An arginine on a strand of the target, an ArsR family DNA-binding transcriptional regulator from Actinomycetes, lies against CDR-H3 of the starting antibody Fv. More arginines on a nearby helix and loop make this a site rich in positive charge.

Target sequence: MGTVASLDGCADPAAHPEKVRLATENAPGAEELSRVSAIFKLLGDPTRTRLLYALLEAGELCVCDLAAATGTAEATVSQSLRMLRASAVVSGRREGRNVFYRLSDSHVRLLLDVTREHITHHAAAEPQPGAAR

Starting Fv: VH: EVHLVESGGGLVQPGRSLRLSCAASGFTFSDYDMHWVRQAPGKGLEWVSDITPSSKYIGYADSVKGRFTVSRDNAKNSLYLQMNSLRGEDTAIYYCAKAQTDPEFPEDPYMDVWGQGTTVTVSS VL: DIQMTQSPILLSASVGDRVTITCRASQSIVDSVNWYQQRTNGSPRLLIYAASKLHSGVPSRFSGSGSGTDFTLTINSLQPDDEADYYCQQMYHSKEVTFGAGTRLEIK

Predicted starting complex, target first:
């Protein structure tokens, strides 16, 4: 067993060195972590999430239809969709004076589906038989 | 070279009709929204009408609704404006304009190419 | 309809000056503002789109700024051939296209 005589950093502070090495070796780089973090930060907004799930269900919607479907002010929808498009979470196409938005790729759809599935599993959990009487 | 050339303007009496044409060259006309914009003498620019590539969506300014009809013939690279029941306030230079959108910014279209204009004068 | 209130109506300046023209929308249009130049007897020419993006071939002394309702066209180091009328334009989604009333820029 290791000793506490390692004040100069000789003692191994990690409980499981092989697991630590594995995690370190497979860690994403700083740039990748920044991009991943930014995506989750973008998705962590209830308004943007509401818009994304509306698009998941309908496929493609214009701004006014998204505003109606989500009960969100049209200006807020517009600004949110621009943010989502700038981050490649949604894509837009113009047809005449309308812009139609859709989820940009299958990874965004998968993330939204998996999140909903996770929530459903938690909601489906039955109360545990307690130490009831 | 990208060009838009309007024609068909002239002097007409109130209540009469006139048809404007806009000939396009140097780009794939059938890919772009097209617009009519007019400018009364000494005044600013006023949007008149737009039309999508397939003519599926068409818009008119309130001041011309029911009197003007926009159309396009993609095989002839041509945009048209049929102007009926002309009034003095329709006197203007009429421009056709090509609408463009950067694909990365579909929310923010712009009119990147304009014709030289054709003059319509409605006078008794 | 979205009204675009442009000011000033008339602007007089000298070569080398920095001038600004403002445009106010009657509701938020985010960045859906374009700026056009029209010289005497000429057709409109696009300068700026999406509030701040410089159109190809336009000199870098032209710039645009703003978002929401308040927008500015700036011309740095004014040149003689910048004498023209300037128009802001909104092309916000689902609305009729509208222009500001215009600003005449005269070079002394």
């Amino acid at each position: 067993m290791g000793t506490v005589a390692s004040l100069d950093g000789c003692a191994d502070p990690a409980a499981h060195p092989e697991k630590v090495r594995l995690a370190t070796e497979n860690a994403p780089g700083a740039e990748e972590l920044s991009r991943v973090s930014a995506i989750f930060k973008l998705l962590g907004d209830p308004t943007r999430t509401r818009l994304l799930y509306a698009l998941l269900e309908a496929g493609e919607l214009c701004v006014c239809d998204l505003a109606a479907a989500t009960g969100t002010a049209e200006a807020t929808v517009s600004q949110s969709l621009r943010m989502l498009r700038a981050s490649a979470v949604v894509s837009g196409r113009r047809e005449g004076r309308n812009v139609f938005y859709r989820l940009s790729d299958s990874h965004v759809r998968l993330l939204l589906d998996v999140t909903r599935e996770h929530i459903t599993h938690h909601a489906a959990a039955e109360p545990q038989p307690g130490a009831a009487r | 070279e990208v060009h838009l050339v309007e024609s068909g303007g002239g002097l007409v009496q109130p209540g009469r009709s006139l048809r404007l044409s806009c000939a396009a060259s140097g780009f794939t006309f059938s890919d772009y929204d097209m617009h009519w914009v007019r400018q009364a003498p000494g005044k600013g620019l006023e949007w008149v009408s737009d039309i999508t590539p397939s003519s599926k969506y068409i818009g008119y300014a309130d001041s011309v609704k029911g009197r003007f009809t926009v159309s396009r013939d993609n095989a002839k690279n041509s945009l048209y404006l049929q102007m009926n029941s002309l009034r003095g306030e329709d006197t203007a230079i009429y421009y056709c304009a090509k609408a463009q959108t950067d694909p990365e910014f579909p929310e923010d279209p712009y009119m990147d190419v304009w014709g030289q204009g054709t003059t319509v004068t409605v006078s008794s | 309809d979205i009204q675009m209130t442009q000011s000033p109506i008339l602007l007089s300046a000298s070569v080398g000056d920095r001038v600004t023209i403002t445009c106010r929308a009657s509701q938020s249009i985010v960045d859906s503002v374009n700026w056009y130049q029209q010289r005497t007897n000429g057709s409109p020419r696009l300068l700026i789109y999406a509030a701040s993006k410089l159109h190809s071939g336009v000199p870098s002394r032209f710039s645009g700024s703003g978002s929401g309702t308040d927008f500015t066209l700036t011309i740095n180091s004014l040149q003689p051939d910048d004498e023209a009328d300037y128009y802001c334009q909104q092309m916000y989604h689902s609305k009729e296209v509208t222009f500001g009333a215009g600003t005449r820029l005269e070079i002394k």

All structures and outcomes described here are computed predictions, and none comes from an experiment. HC and LC mark the antibody's heavy and light chains, each numbered sequentially, and residues without a chain label belong to the target.

## Variant 1

The swaps are HC Asp33→Glu + HC Pro106→Tyr + LC Val30→Ala. The aspartate grazes Gly96, and the valine rests on Gln79 and Arg82. The CDR-H3 proline nestles against Arg85, Gly92, Arg93 and Val99, with a backbone hydrogen bond to Arg94.

This combination is predicted to impair binding severely and is dropped. No reliable pose emerges. Tyrosine may be too large for the proline's niche, though the other swaps could contribute.

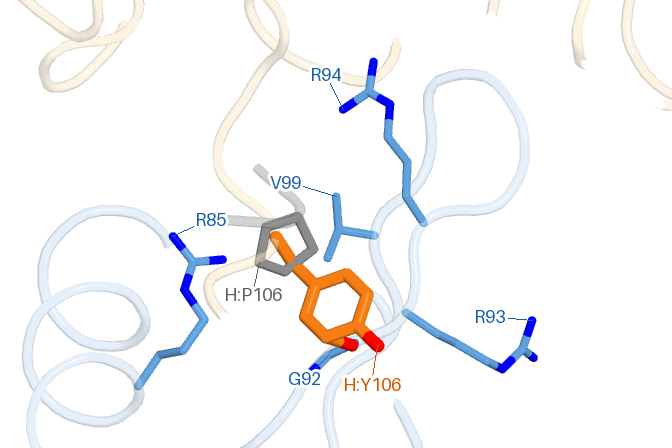
HC Pro106→Tyr among Arg85, Gly92, Arg93, Arg94 and Val99, with the old side chain gray, the new one orange and target residues blue. Here and below, any dashes link polar atoms that lie close in one sampled model; the discussion ignores those that don't recur across predictions.

## Variant 2

HC Thr101→Val + HC Asp108→Tyr + HC Pro109→Met + LC Met91→Glu alters CDR-H3 and CDR-L3. The old threonine and methionine only brush Arg94, the proline lies against it, and the aspartate forms a salt bridge with Arg82.

The set is predicted to improve binding and becomes the best design so far. HC Val101 and HC Met109 press against Arg94, LC Glu91 forms a salt bridge with it, and LC Ser94 gains a backbone hydrogen bond to Arg97. Enclosing Arg94 with nonpolar groups and an opposite charge probably outweighs the lost bridge to Arg82, which HC Tyr108 merely grazes.

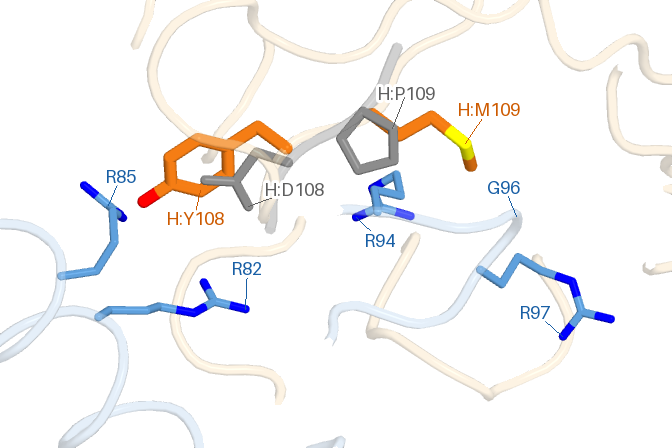
HC Asp108→Tyr + HC Pro109→Met, shown with Arg82, Arg85, Arg94 and Arg97.

## Variant 3

HC Phe105→Tyr adds a hydroxyl to a CDR-H3 ring that leans on Arg85.

Predicted binding is essentially unchanged, and phenylalanine stays. Tyrosine leans on the same arginine, suggesting that the hydroxyl finds nothing useful to do.

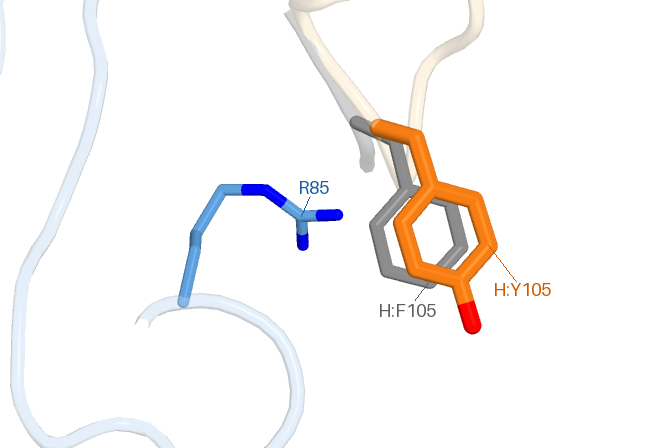
HC Phe105→Tyr beside Arg85.

## Variant 4

In HC Ser55→Gly + HC Pro106→Trp + HC Tyr108→Asp, the CDR-H2 serine has no lasting target contact. The proline touches Gly92 and Val99 and has its backbone bond to Arg94, while the tyrosine skims Arg82 and Arg94.

The variant is far inferior by the score and is discarded. It cannot be placed on the target with confidence. Since the starting design accommodates HC Asp108, the bulky tryptophan is a likelier cause.

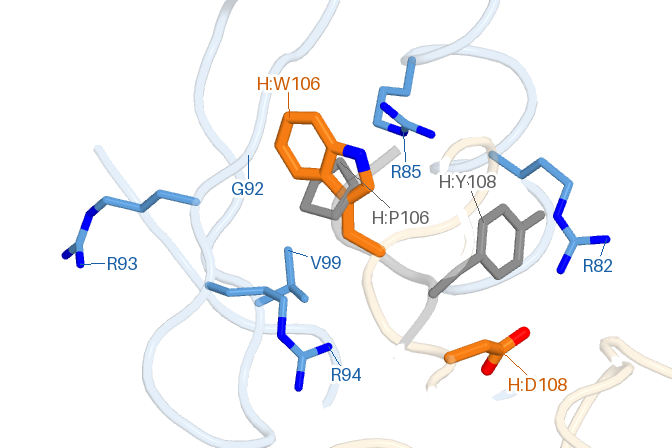
HC Pro106→Trp + HC Tyr108→Asp, with Arg82, Arg85, Gly92, Arg94 and Val99.

## Variant 5

HC Phe105→Gln replaces the ring against Arg85 with a flexible, polar side chain.

This swap is predicted to boost binding and is carried forward. Glutamine also rests on Arg85, so the contacts do not explain the gain. An amide may suit these charged surroundings better than either aromatic ring.

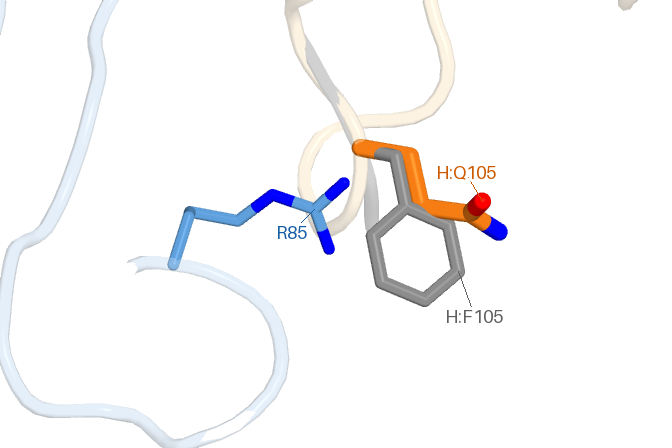
HC Phe105→Gln next to Arg85.

## Variant 6

Here the swaps are HC Tyr57→Lys + HC Val101→Tyr + HC Glu104→Asp + HC Glu107→Gln. Beforehand, the tyrosine contacts Glu95, the valine contacts Arg94, and HC Glu104 brushes Arg85. HC Glu107 lies against Arg82, forms a salt bridge with Arg85, and makes a hydrogen bond to target Tyr101 and a backbone one to Arg94.

Together they are predicted to diminish binding, and none is kept. HC Lys57 and HC Tyr101 retain the old partners, and HC Asp104 gains a backbone bond to Arg85. However, HC Gln107 loses the links to Arg85 and target Tyr101, suggesting that its missing charge matters. LC Val30 also leaves Gln79, and LC Lys95 loses a salt bridge with Glu74.

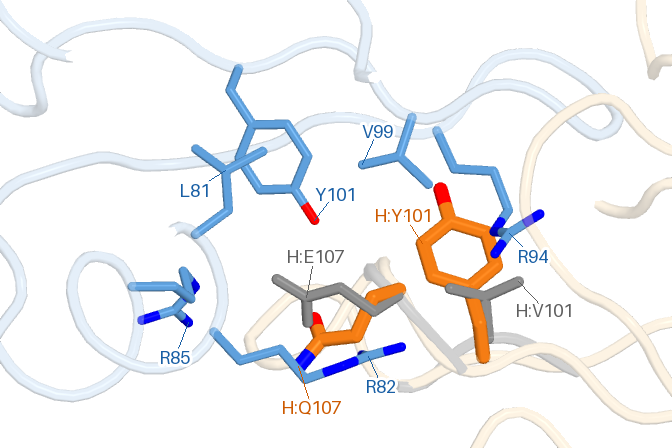
HC Glu107→Gln + HC Val101→Tyr, with target Arg82, Arg85, Arg94 and Tyr101.

## Variant 7

HC Tyr57→Met + LC Ser32→Asp + LC Tyr92→Phe spans both chains. HC Tyr57 sits against Glu95, and the CDR-L1 serine hydrogen-bonds to Arg82. LC Tyr92 touches Ser78 and hydrogen-bonds to the Ala75 backbone.

Superior by the score, this becomes the best design so far. LC Asp32 forms a salt bridge with Arg82, LC Phe92 settles on Glu74 and Ala75, and HC Met57 stays on Glu95. Elsewhere LC Val30 reaches Ala75, while HC Pro106 loses Arg93 and LC Ser94 loses its bond to Asn98. The new charge pair and helix packing plausibly share the credit.

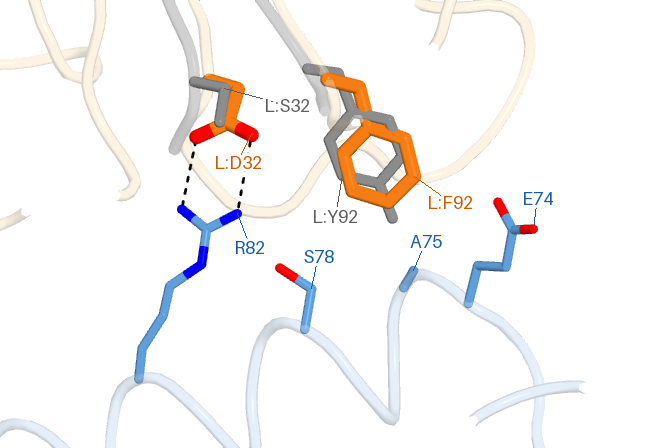
LC Tyr92→Phe + LC Ser32→Asp along Glu74, Ala75, Ser78 and Arg82.

## Variant 8

HC Lys56→Gly removes a CDR-H2 side chain that only just reaches Glu95.

The variant is about level by the score, so lysine remains. Glycine makes no stable contact, implying that the lysine contributes little in this design.

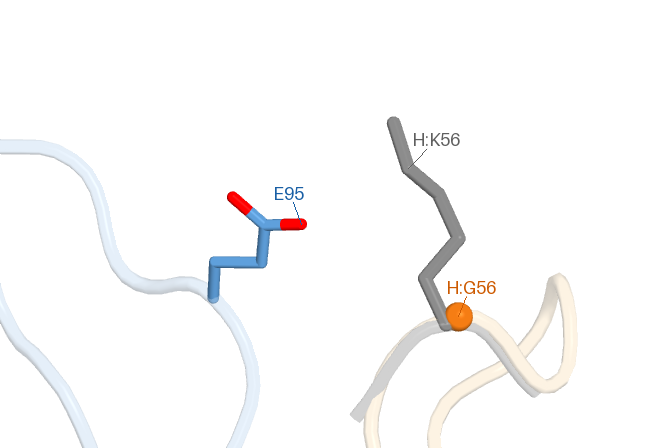
HC Lys56→Gly near Glu95.

## Variant 9

This variant combines HC Asp33→Lys + HC Tyr108→Phe + LC Asp31→Ser + LC Asp32→Ser. HC Asp33 skims Gly96. The others converge on Arg82, the tyrosine now through a hydrogen bond and both LC aspartates through salt bridges.

The swaps are predicted to diminish binding sharply and are rejected. There is no trustworthy pose to inspect, but stripping Arg82 of polar partners while adding a lysine near a positive surface is a plausible cause.

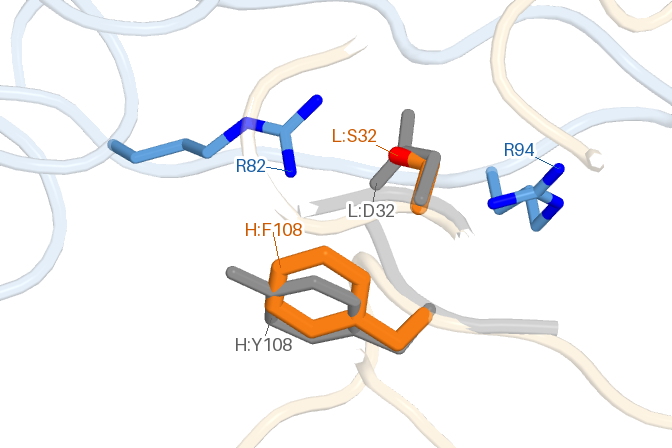
HC Tyr108→Phe + LC Asp32→Ser with Arg82 and Arg94, the variant overlaid on the earlier design's pose.

## Variant 10

The swaps are HC Pro106→Asn + LC Asp31→Leu + LC Ser94→Arg. The proline fits against Arg85, Gly92 and Val99, the aspartate pairs with Arg82, and the serine makes backbone hydrogen bonds with Arg97.

By the score the result is far inferior, and it is set aside. HC Asn106 hydrogen-bonds to the Gly92 backbone and keeps the backbone bond to Arg94, but loses Arg85 and Val99. LC Leu31 gives up the salt bridge, while LC Arg94 keeps the Arg97 bonds and touches Cys64 and Asn98. The new contacts apparently cannot repay the lost packing and charge pairing.

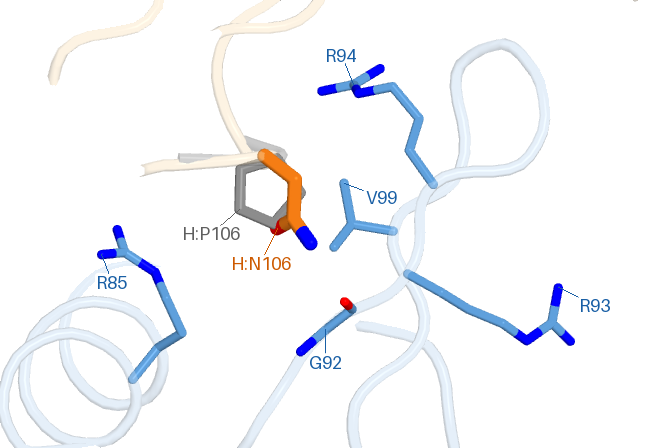
HC Pro106→Asn among Arg85, Gly92, Arg93, Arg94 and Val99.

## Variant 11

HC Val101→Ile + HC Pro106→Glu + HC Glu107→Tyr + LC Lys95→Arg centres on CDR-H3. The valine covers Arg94, the proline fills its niche by Gly92, and the glutamate links Arg85 and target Tyr101. The lysine pairs with Glu74 and has a backbone bond to Arg97.

This set is predicted to impair binding greatly and is not adopted. The pose is too uncertain to read. Replacing the adjacent proline and glutamate may unseat the loop.

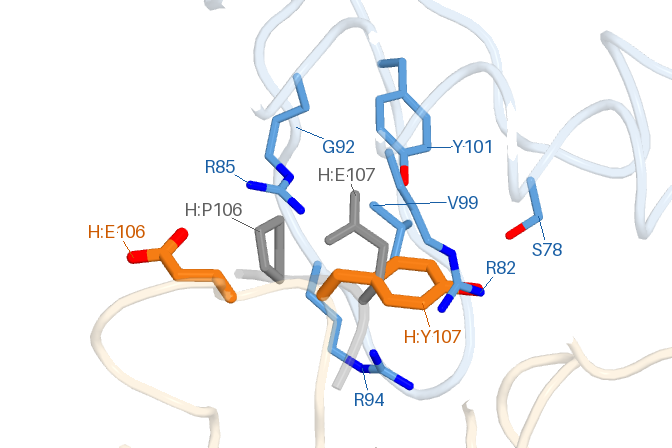
HC Glu107→Tyr + HC Pro106→Glu superimposed on the earlier design's pose, with target Arg82, Arg85, Gly92, Arg94 and Tyr101.

## Variant 12

In HC Asp33→Asn + HC Pro106→Gly + HC Tyr108→Asp, the original residues respectively graze Gly96, rest on Arg85, Gly92 and Val99, and hydrogen-bond to Arg82.

The variant is far inferior by the score and is dropped, with no dependable pose. Glycine cannot crowd the niche, so if HC position 106 is responsible, proline's shape and rigidity probably matter beyond its small size.

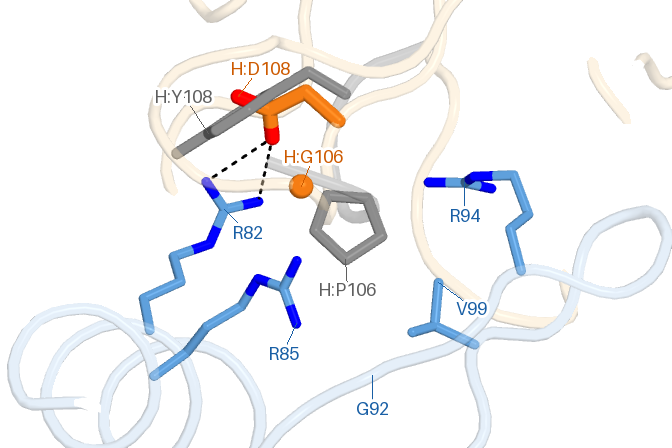
HC Pro106→Gly + HC Tyr108→Asp, with Arg82, Arg85, Gly92, Arg94 and Val99.

## Variant 13

HC Met57→Tyr restores the starting residue at a position lying against Glu95.

Predicted binding holds about steady, and methionine is retained. Tyrosine makes the same contact, which suggests that the gain in variant 7 comes mainly from its LC swaps.

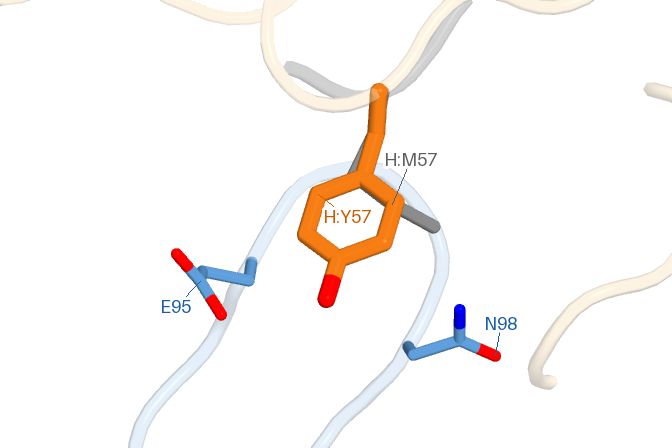
HC Met57→Tyr with Glu95 and Asn98.

## Variant 14

The combination is HC Gly59→Ser + HC Tyr108→Phe + LC Ser28→Gly + LC Glu91→Ser. The old glycine and serine lightly touch Arg97 and Ala75, respectively. The tyrosine hydrogen-bonds to Arg82, and the glutamate pairs with Arg94.

It is predicted to impair binding and is not kept. HC Ser59 gains a hydrogen bond to Arg97, HC Glu104 a backbone bond to Arg85, and HC Pro106 contact with Arg93, while LC Gly28 still skims Ala75. Losing the Arg82 hydrogen bond and the Arg94 salt bridge seems to cost more than these additions return.

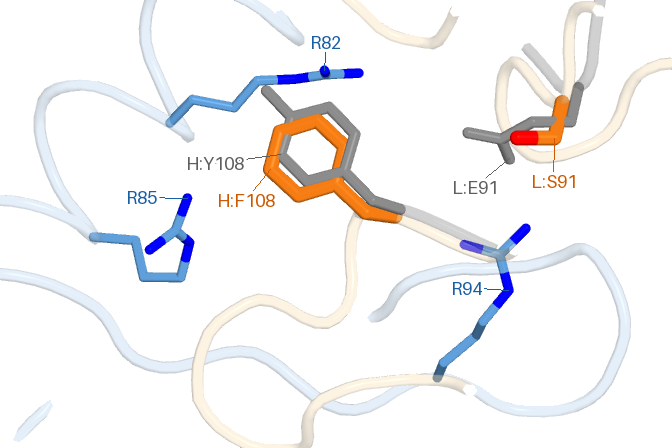
HC Tyr108→Phe + LC Glu91→Ser near Arg82, Arg85 and Arg94.

## Variant 15

Before HC Asp50→Trp + HC Gln105→Tyr + LC Phe92→Gln + LC Ser94→Ile, the aspartate holds Arg97 by a salt bridge and the serine holds it by backbone bonds. The glutamine rests on Arg85, and the phenylalanine on Glu74 and Ala75.

These swaps are predicted to diminish binding drastically and are discarded. No convincing pose results. Trading the acidic partner of Arg97 for bulky tryptophan is a reasonable suspect, though its effect is not isolated.

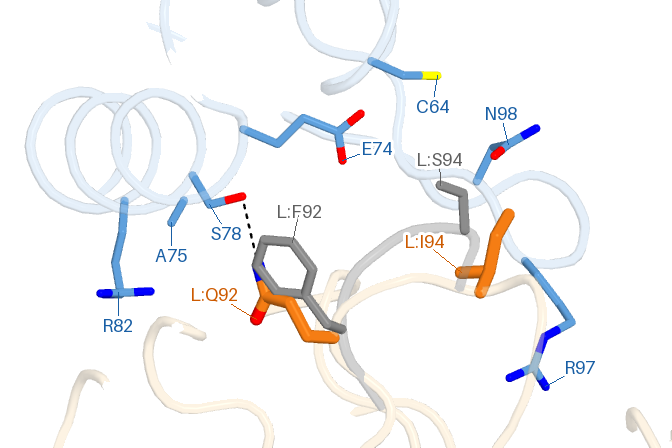
LC Ser94→Ile + LC Phe92→Gln, with Cys64, Glu74, Ala75, Arg97 and Asn98.

## The resulting design

Variant 7, which includes the swaps of variants 2 and 5, is the best overall. It is far superior to the start by the score, and its interface is predicted with moderate confidence.

Final Fv: VH: EVHLVESGGGLVQPGRSLRLSCAASGFTFSDYDMHWVRQAPGKGLEWVSDITPSSKMIGYADSVKGRFTVSRDNAKNSLYLQMNSLRGEDTAIYYCAKAQVDPEQPEYMYMDVWGQGTTVTVSS VL: DIQMTQSPILLSASVGDRVTITCRASQSIVDDVNWYQQRTNGSPRLLIYAASKLHSGVPSRFSGSGSGTDFTLTINSLQPDDEADYYCQQEFHSKEVTFGAGTRLEIK

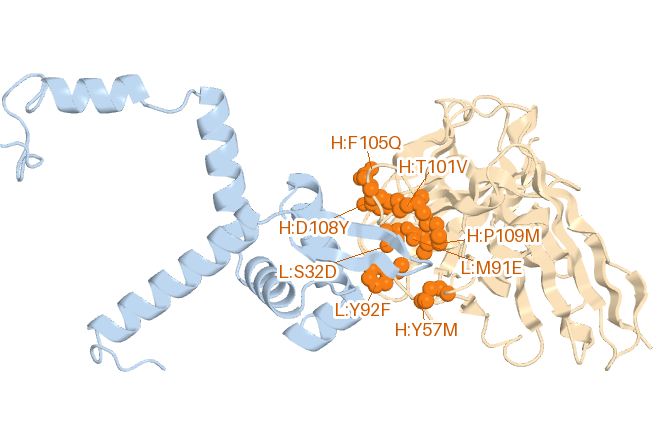
The whole final complex, with the target pale blue, the binder pale orange and side chains that differ from the start as orange spheres.

## What the target wants

The predictions favor acidic partners for the target's arginines: LC Asp31 and LC Asp32 for Arg82, HC Glu107 for Arg85, LC Glu91 for Arg94, and HC Asp50 for Arg97. HC Tyr108 adds a hydrogen bond to Arg82, LC Ser94 holds Arg97 through the backbone, and LC Lys95 pairs with Glu74.

Around these, they favor nonpolar packing, with HC Pro106 against Gly92 and Val99, HC Val101 and HC Met109 on Arg94, and LC Val30 and LC Phe92 on the helix. At HC position 105, glutamine is preferred to phenylalanine or tyrosine, the only gain traced to a single swap. HC position 56 tolerates glycine, and HC position 57 takes methionine or tyrosine.

The predictions argue against removing the final design's acidic partners or replacing HC Pro106. Every variant lacking that proline fares far worse, whether the substitute is large, small, polar or charged, although each also carries other swaps.